A glutamate stands among the leucines, isoleucines and phenylalanines of a largely helical surface on the bacterial addiction module toxin RelE. That surface is the target site, and the binder is a nanobody. All structures and binding outcomes here are computed; none is measured.

Target sequence: MEIITKTQFEKDIKKLKKRRKDFPKLEVILQKLISGEGLEGSYRTHPLVGNWRPCWELHIEPDWLLIYYLDIEADQLILYRSGTHSDLF

Starting nanobody: EVQLVESGGGVVQPGGSLRLSCAASGFTRHIIPMYWYRQAAGIERELIASIFLSFLAFYVDSVKGRFTISRDNSENTMYLQMNSLRAEDTGLYYCATLLFGRGRRADVWGQGTLVTVSS

Numbering runs sequentially along each chain, without an antibody scheme. Each round makes replacements in the parent, the best binder so far.

A colleague expects I31->V, F58->D and L98->R together to weaken binding; is that so? Binder I31 has no stable contact, F58 rests against target K17 and F23, and L98 makes a backbone hydrogen bond to target Q31.

No, predicted binding is far stronger, and this becomes the parent. R98 keeps that bond and forms a salt bridge with target E27, which loses its hydrogen bond to binder Y35. D58 only grazes target K17, and V31 stays unengaged. The new charge pair may help, but no replacement is isolated.

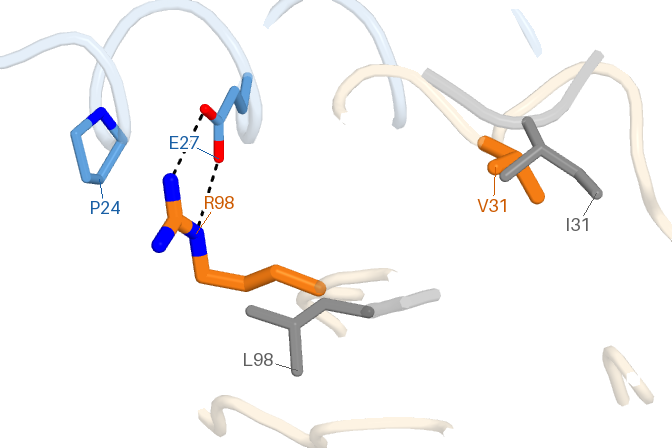
L98->R and I31->V appear with target P24 and E27, with old side chains gray, new ones orange and target residues blue. Here and below, any dashes link polar atoms that lie close in one sampled model; the discussion ignores those that don't recur across predictions.

What is the net effect of F52->R with L53->Y? In CDR2, F52 lies against target I13, F23 and L26, and L53 against target I3.

A large loss in binding is predicted, so the parent stays. The variant cannot be placed reliably, leaving its contacts unknown. Burying arginine's charge among hydrophobic residues is probably costly, though the bulkier tyrosine may contribute.

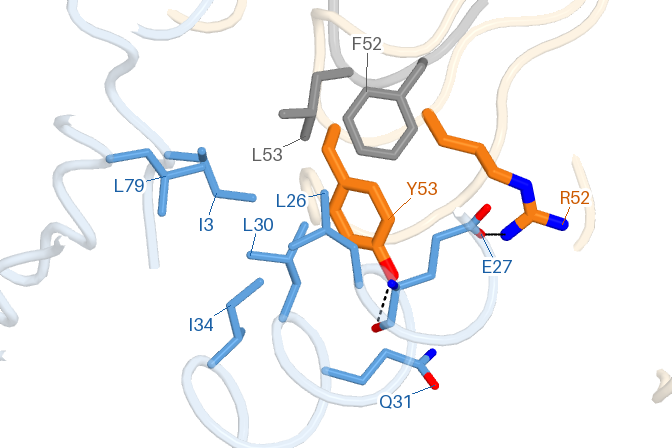
L53->Y and F52->R appear with target I3, L26, E27 and L30.

Will I32->N with F55->N bind worse? I32, in CDR1, touches target E27 and L30, while F55, in CDR2, covers target F9, E10 and I13.

Yes, far worse by prediction, and both are dropped. The binder shifts, N32 finds no lasting partner, and N55 hydrogen-bonds to target E10. Small polar amides seem poor substitutes for hydrophobic packing here.

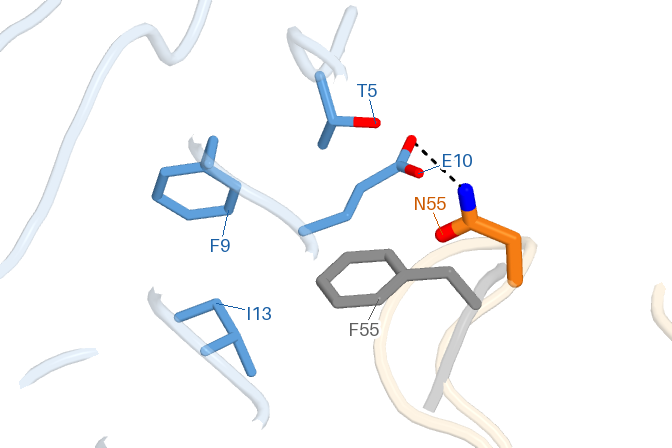
F55->N is shown with target T5, F9, E10 and I13.

What is the outcome of F55->H with F100->R? Binder F55 covers target F9, E10 and I13. F100, in CDR3, meets target P24, E27 and V28, with a backbone hydrogen bond to Q31.

Computed binding falls steeply, and the parent stands. The nanobody docks differently, with H55 against target I13 and R100 just reaching target M1 and D75. Losing two nonpolar rings probably unsettles the original fit.

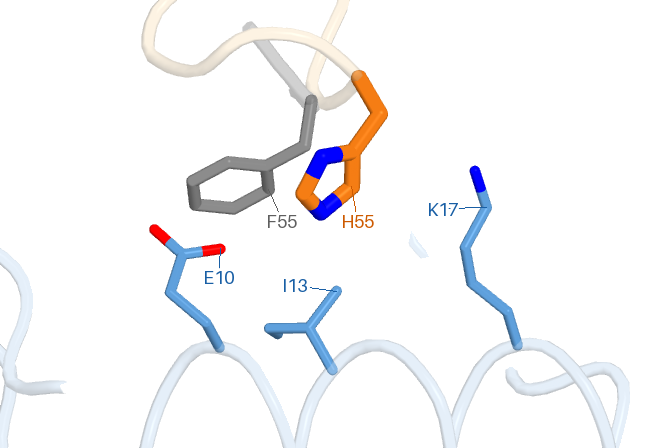
F55->H appears with target E10, I13 and K17, the old binder overlaid on the new pose.

Would a colleague be justified in expecting weaker binding from H30->R, R98->N and L99->K? Binder H30 contacts target Q31 and I34, R98 pairs with target E27, and both make backbone hydrogen bonds to Q31, which binder L99 brushes.

Yes, predicted binding is much weaker, and none is kept. All three new residues make only glancing contacts. The salt bridge and both hydrogen bonds disappear, as does binder F100's bond to Q31, which together plausibly explains the drop.

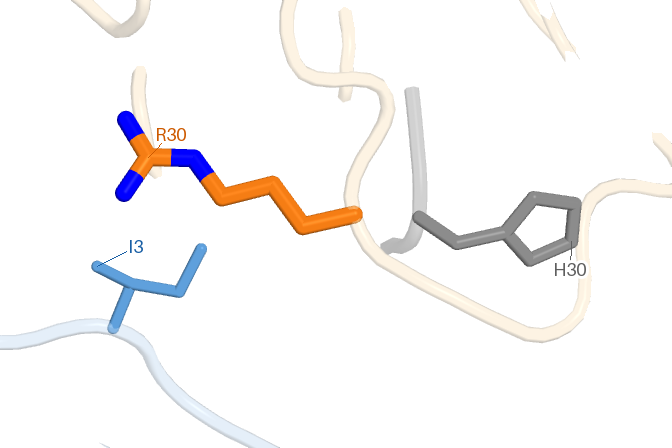
H30->R appears with target I3, the old binder overlaid on the new pose.

On balance, what do F55->K and F100->T do? The parent's F55 ring lies on target F9, E10 and I13, and its F100 ring on target P24, E27 and V28.

They bring a predicted loss and are discarded. The binder shifts, K55 skims target T5 and E10, and T100 has no stable contact. Lysine forms no salt bridge with E10, so apparently little repays the lost aromatic packing.

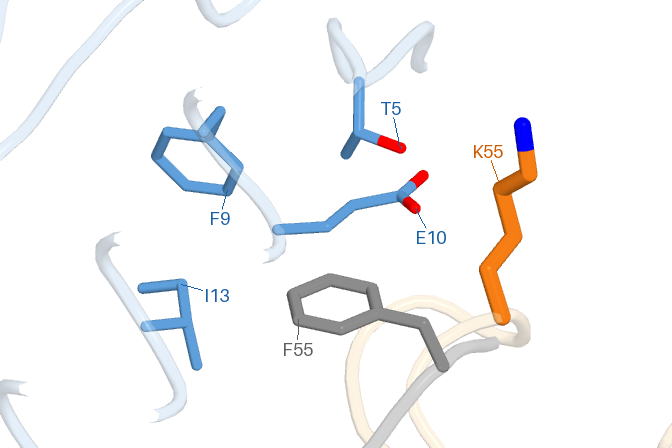
F55->K is shown with target T5, F9, E10 and I13.

Is I32->S alone going to bind worse? The isoleucine sits against target E27 and L30.

Yes, modelled binding is worse, so isoleucine stays. S32 merely grazes target Q31, while binder V31 moves onto target I3, L30 and Q31. Binder F52 loses target I13, and R98 its backbone hydrogen bond. In this loop sequence, the rearrangement seems to compensate only partly.

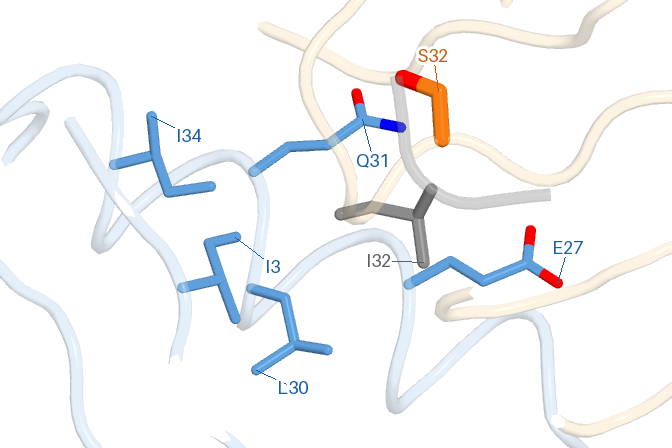
I32->S appears with target I3, E27, L30, Q31 and I34.

What happens when R29->F and H30->G accompany I32->S? Binder R29 brushes target M1, I3 and I34, binder H30 engages target Q31 and I34, and I32 touches target E27 and L30.

No meaningful shift is predicted, and the parent remains. The new residues make little or no contact, but binder T28 settles on target I34, and V31 on target I3 and L30. The added replacements appear to offset serine's cost, perhaps because glycine lets CDR1 adjust.

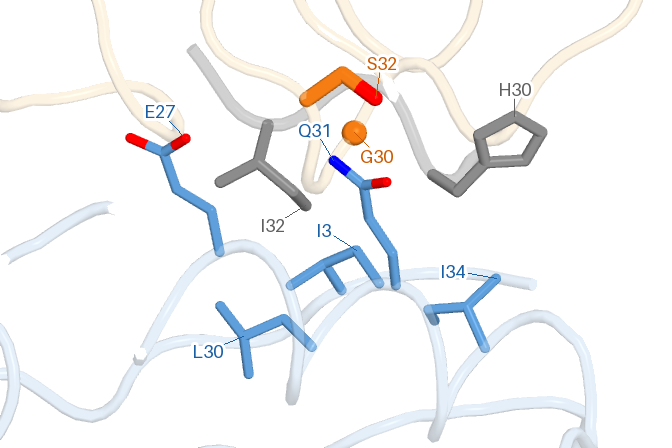
I32->S and H30->G appear with target I3, E27, L30, Q31 and I34.

Suppose a colleague says R98->H binds more poorly; do the predictions agree? This CDR3 arginine has a salt bridge to target E27 and a backbone hydrogen bond to target Q31.

Yes, predicted binding is poorer, and arginine is retained. H98 hydrogen-bonds to E27 but loses both original interactions. Shorter and mostly uncharged, histidine is probably a weaker partner for the carboxylate.

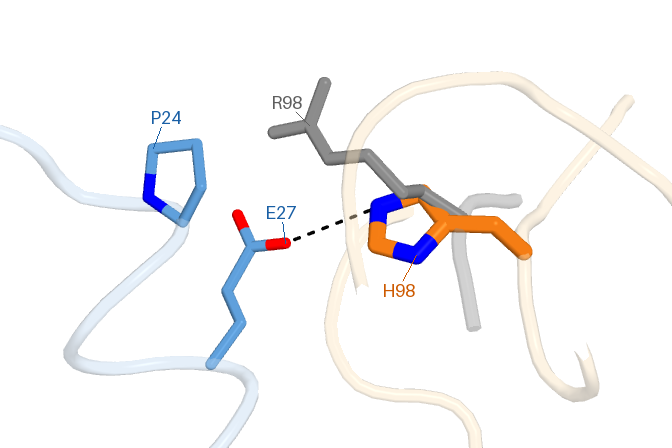
R98->H is shown with target P24 and E27.

What net change follows F52->M? The ring nestles against target I13, F23 and L26.

A net loss is computed, so phenylalanine stays. M52 lies against target E27 instead of those three residues. Hydrophobicity alone seems insufficient, as a flexible chain may fill this space less well than a broad ring.

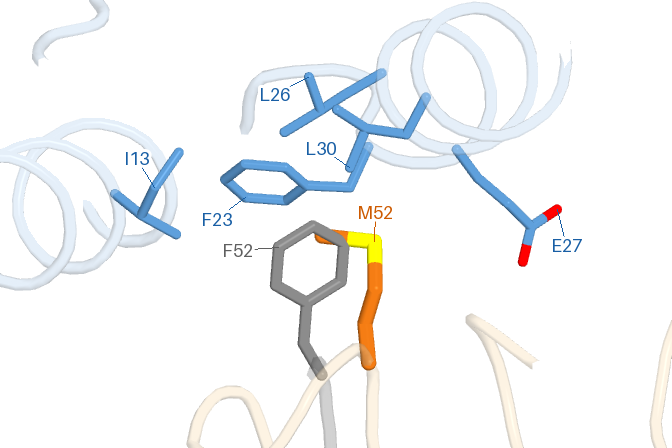
F52->M appears with target I13, F23, L26, E27 and L30.

Will P33->R with R105->L weaken binding? P33, in CDR1, rests on target E27, while R105, in CDR3, has no consistent contact.

No, predicted binding improves, and both enter the parent. R33 lies against E27 and takes over the salt bridge from binder R98. Binder F52 gains target E27 and L30, while L105 stays unengaged. Position 33 may present a positive charge more favorably, though the two replacements are not tested separately.

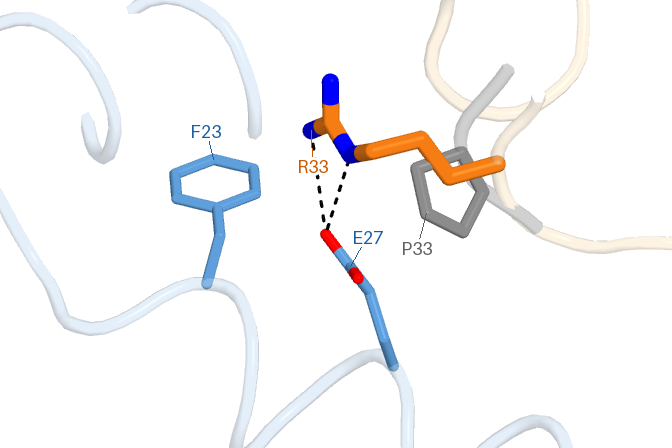
P33->R is shown with target F23 and E27.

How does binding fare with D58->A? In the current parent, this CDR2 aspartate forms a salt bridge with target K17.

A reduction is predicted, and aspartate stays. A58 has no lasting contact and nothing else changes, suggesting that the charge pair itself is useful.

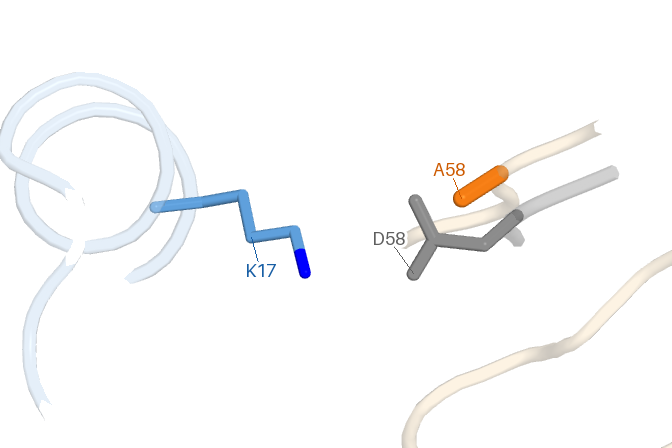
D58->A is shown with target K17.

Does R29->F bind more poorly, as a colleague supposes? This CDR1 arginine now leans on target I34 and S35.

No, computed binding is comparable, and the parent is unchanged. F29 only skims target M1 and I34, and binder H30 leaves target I3. These peripheral contacts seem to matter little.

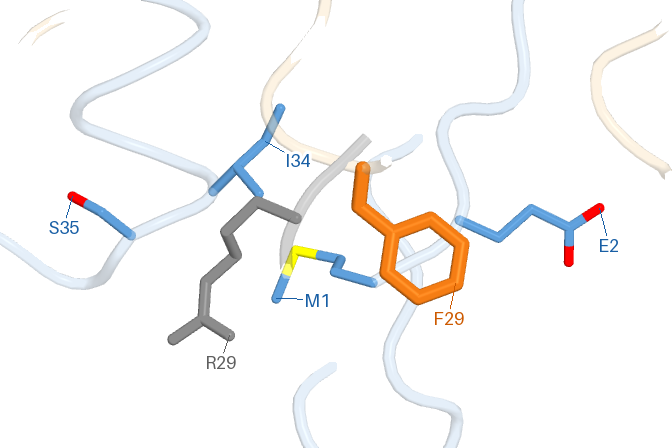
R29->F appears with target M1, E2, I34 and S35.

What is the net effect of H30->Y? The histidine currently touches target I3.

No net effect is predicted, so the parent stays. Y30 touches the same residue, one ring apparently serving about as well as the other.

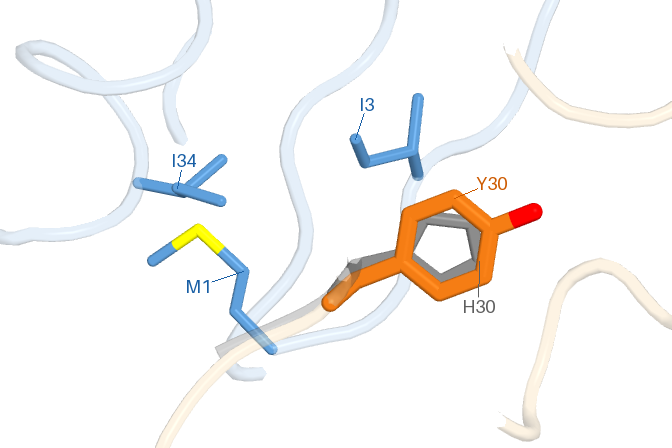
H30->Y is shown with target M1, I3 and I34.

Is F55->Y going to bind worse? The phenylalanine covers F9, E10 and I13 on a target helix.

Yes, modelled binding is worse, and tyrosine is dropped. Y55 keeps E10 and I13 but loses F9, and binder F52 loses target F23, although binder H30 gains hydrogen bonds to the target backbone. The added hydroxyl may fit poorly against this mostly nonpolar patch.

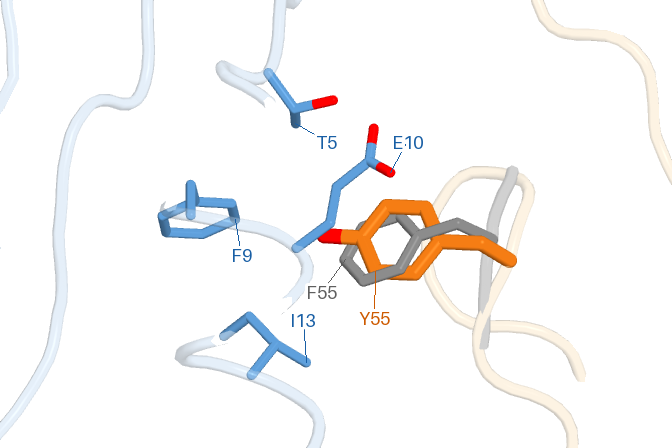
F55->Y appears with target T5, F9, E10 and I13.

What comes of combining F52->H, L53->I and G103->K? Binder F52 contacts target I13, F23, L26, E27 and L30, L53 touches target I3, and G103 in CDR3 has no stable partner.

A large reduction is predicted, and none is kept. No reliable docking emerges from which to read contacts. A polar ring at position 52 is a plausible cause, consistent with the earlier losses there, but the other replacements may share the blame.

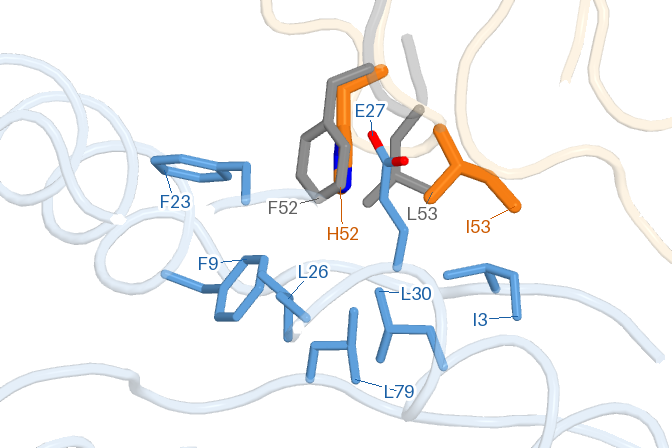
F52->H and L53->I appear with target I3, F9, F23, L26 and L30.

A colleague suspects that R29->W, D58->E and G103->H weaken binding; do they? Binder R29 touches target I34 and S35, D58 pairs with target K17, and G103 is unengaged.

No, predicted binding is similar, and the parent remains. W29 rests on I34, E58 preserves the salt bridge, and H103 finds no partner. Binder R33 comes near the like-charged K17, and R98 loses its backbone hydrogen bond. Either acidic residue appears workable at position 58.

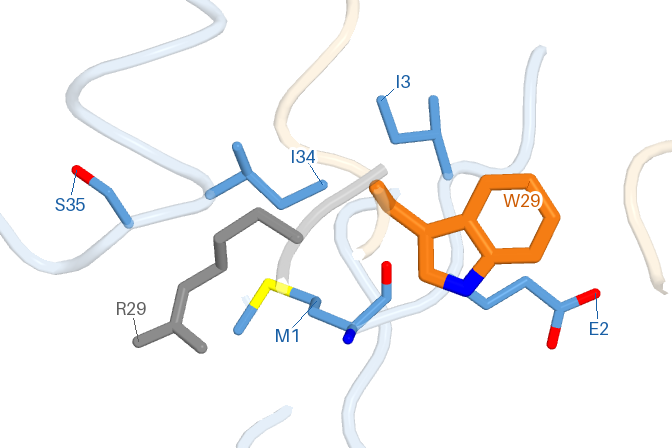
R29->W is shown with target M1, I3, I34 and S35.

What does H30->G alone do on balance? The histidine lies against target I3.

A net gain is predicted, and this becomes the parent. G30 only brushes target M1, I3 and I34. However, binder I32 gains target I34, and binder F100 and R102 reach target E37, the latter through a backbone hydrogen bond. Meanwhile F52 gives up target F23 and L26, and F100 leaves target V28. Glycine's small size and flexibility may let the loops reseat.

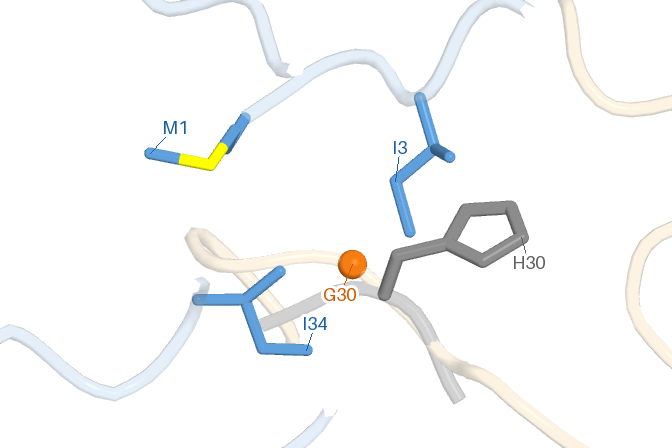
H30->G appears with target M1, I3 and I34.

What is the binding outcome of F100->Y? This ring now lies against target Q31, K32 and E37.

No meaningful shift is computed, and phenylalanine stays. Y100 keeps all three contacts, and these polar surroundings probably accommodate a hydroxyl easily.

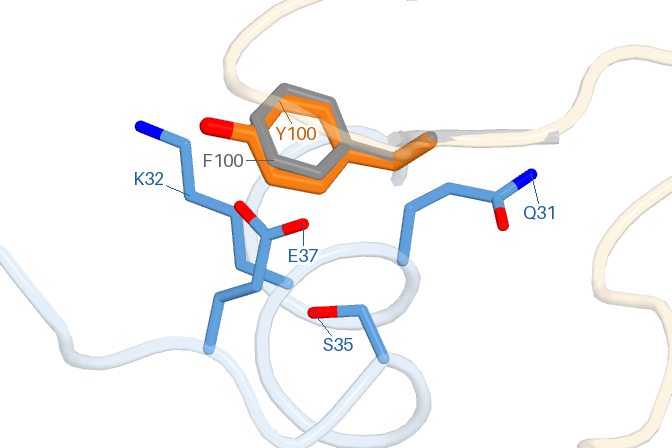
F100->Y is shown with target Q31, K32, S35 and E37.

The best design carries H30->G, I31->V, P33->R, F58->D, L98->R and R105->L. It is predicted to bind far better than the start, with a confidently modelled interface.

Final nanobody: EVQLVESGGGVVQPGGSLRLSCAASGFTRGVIRMYWYRQAAGIERELIASIFLSFLADYVDSVKGRFTISRDNSENTMYLQMNSLRAEDTGLYYCATRLFGRGRLADVWGQGTLVTVSS

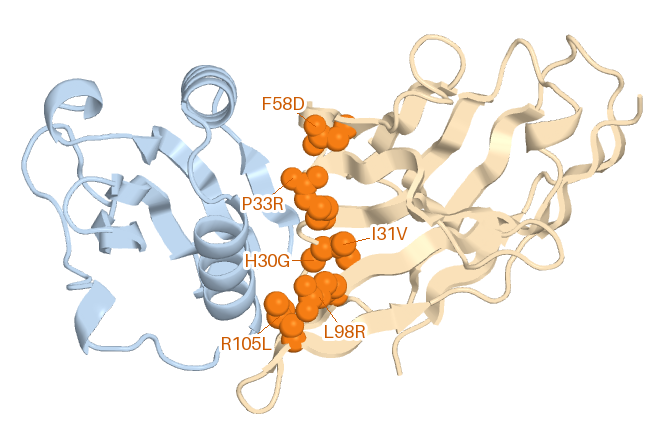
The final complex shows the target in pale blue and the binder in pale orange, with side chains that differ from the start as orange spheres.

Against this target, the predictions favor a hydrophobic center flanked by complementary charges. The center uses binder F52 on target I13, E27 and L30, and binder F55 on target F9, E10 and I13, supported by the binder's aliphatic I32, L53 and L56. The favored charges are arginine at binder position 33 for target E27 and an acid at 58 for target K17. In CDR3, R98 and R102 make backbone hydrogen bonds to target Q31 and E37, and position 100 accepts phenylalanine or tyrosine. Glycine is favored at binder position 30, while 29 tolerates large aromatics.

The predictions argue against replacing phenylalanine at 52 or 55, even conservatively, putting a small polar residue at 32 without other changes to that loop, and leaving target E27 or K17 without an oppositely charged partner.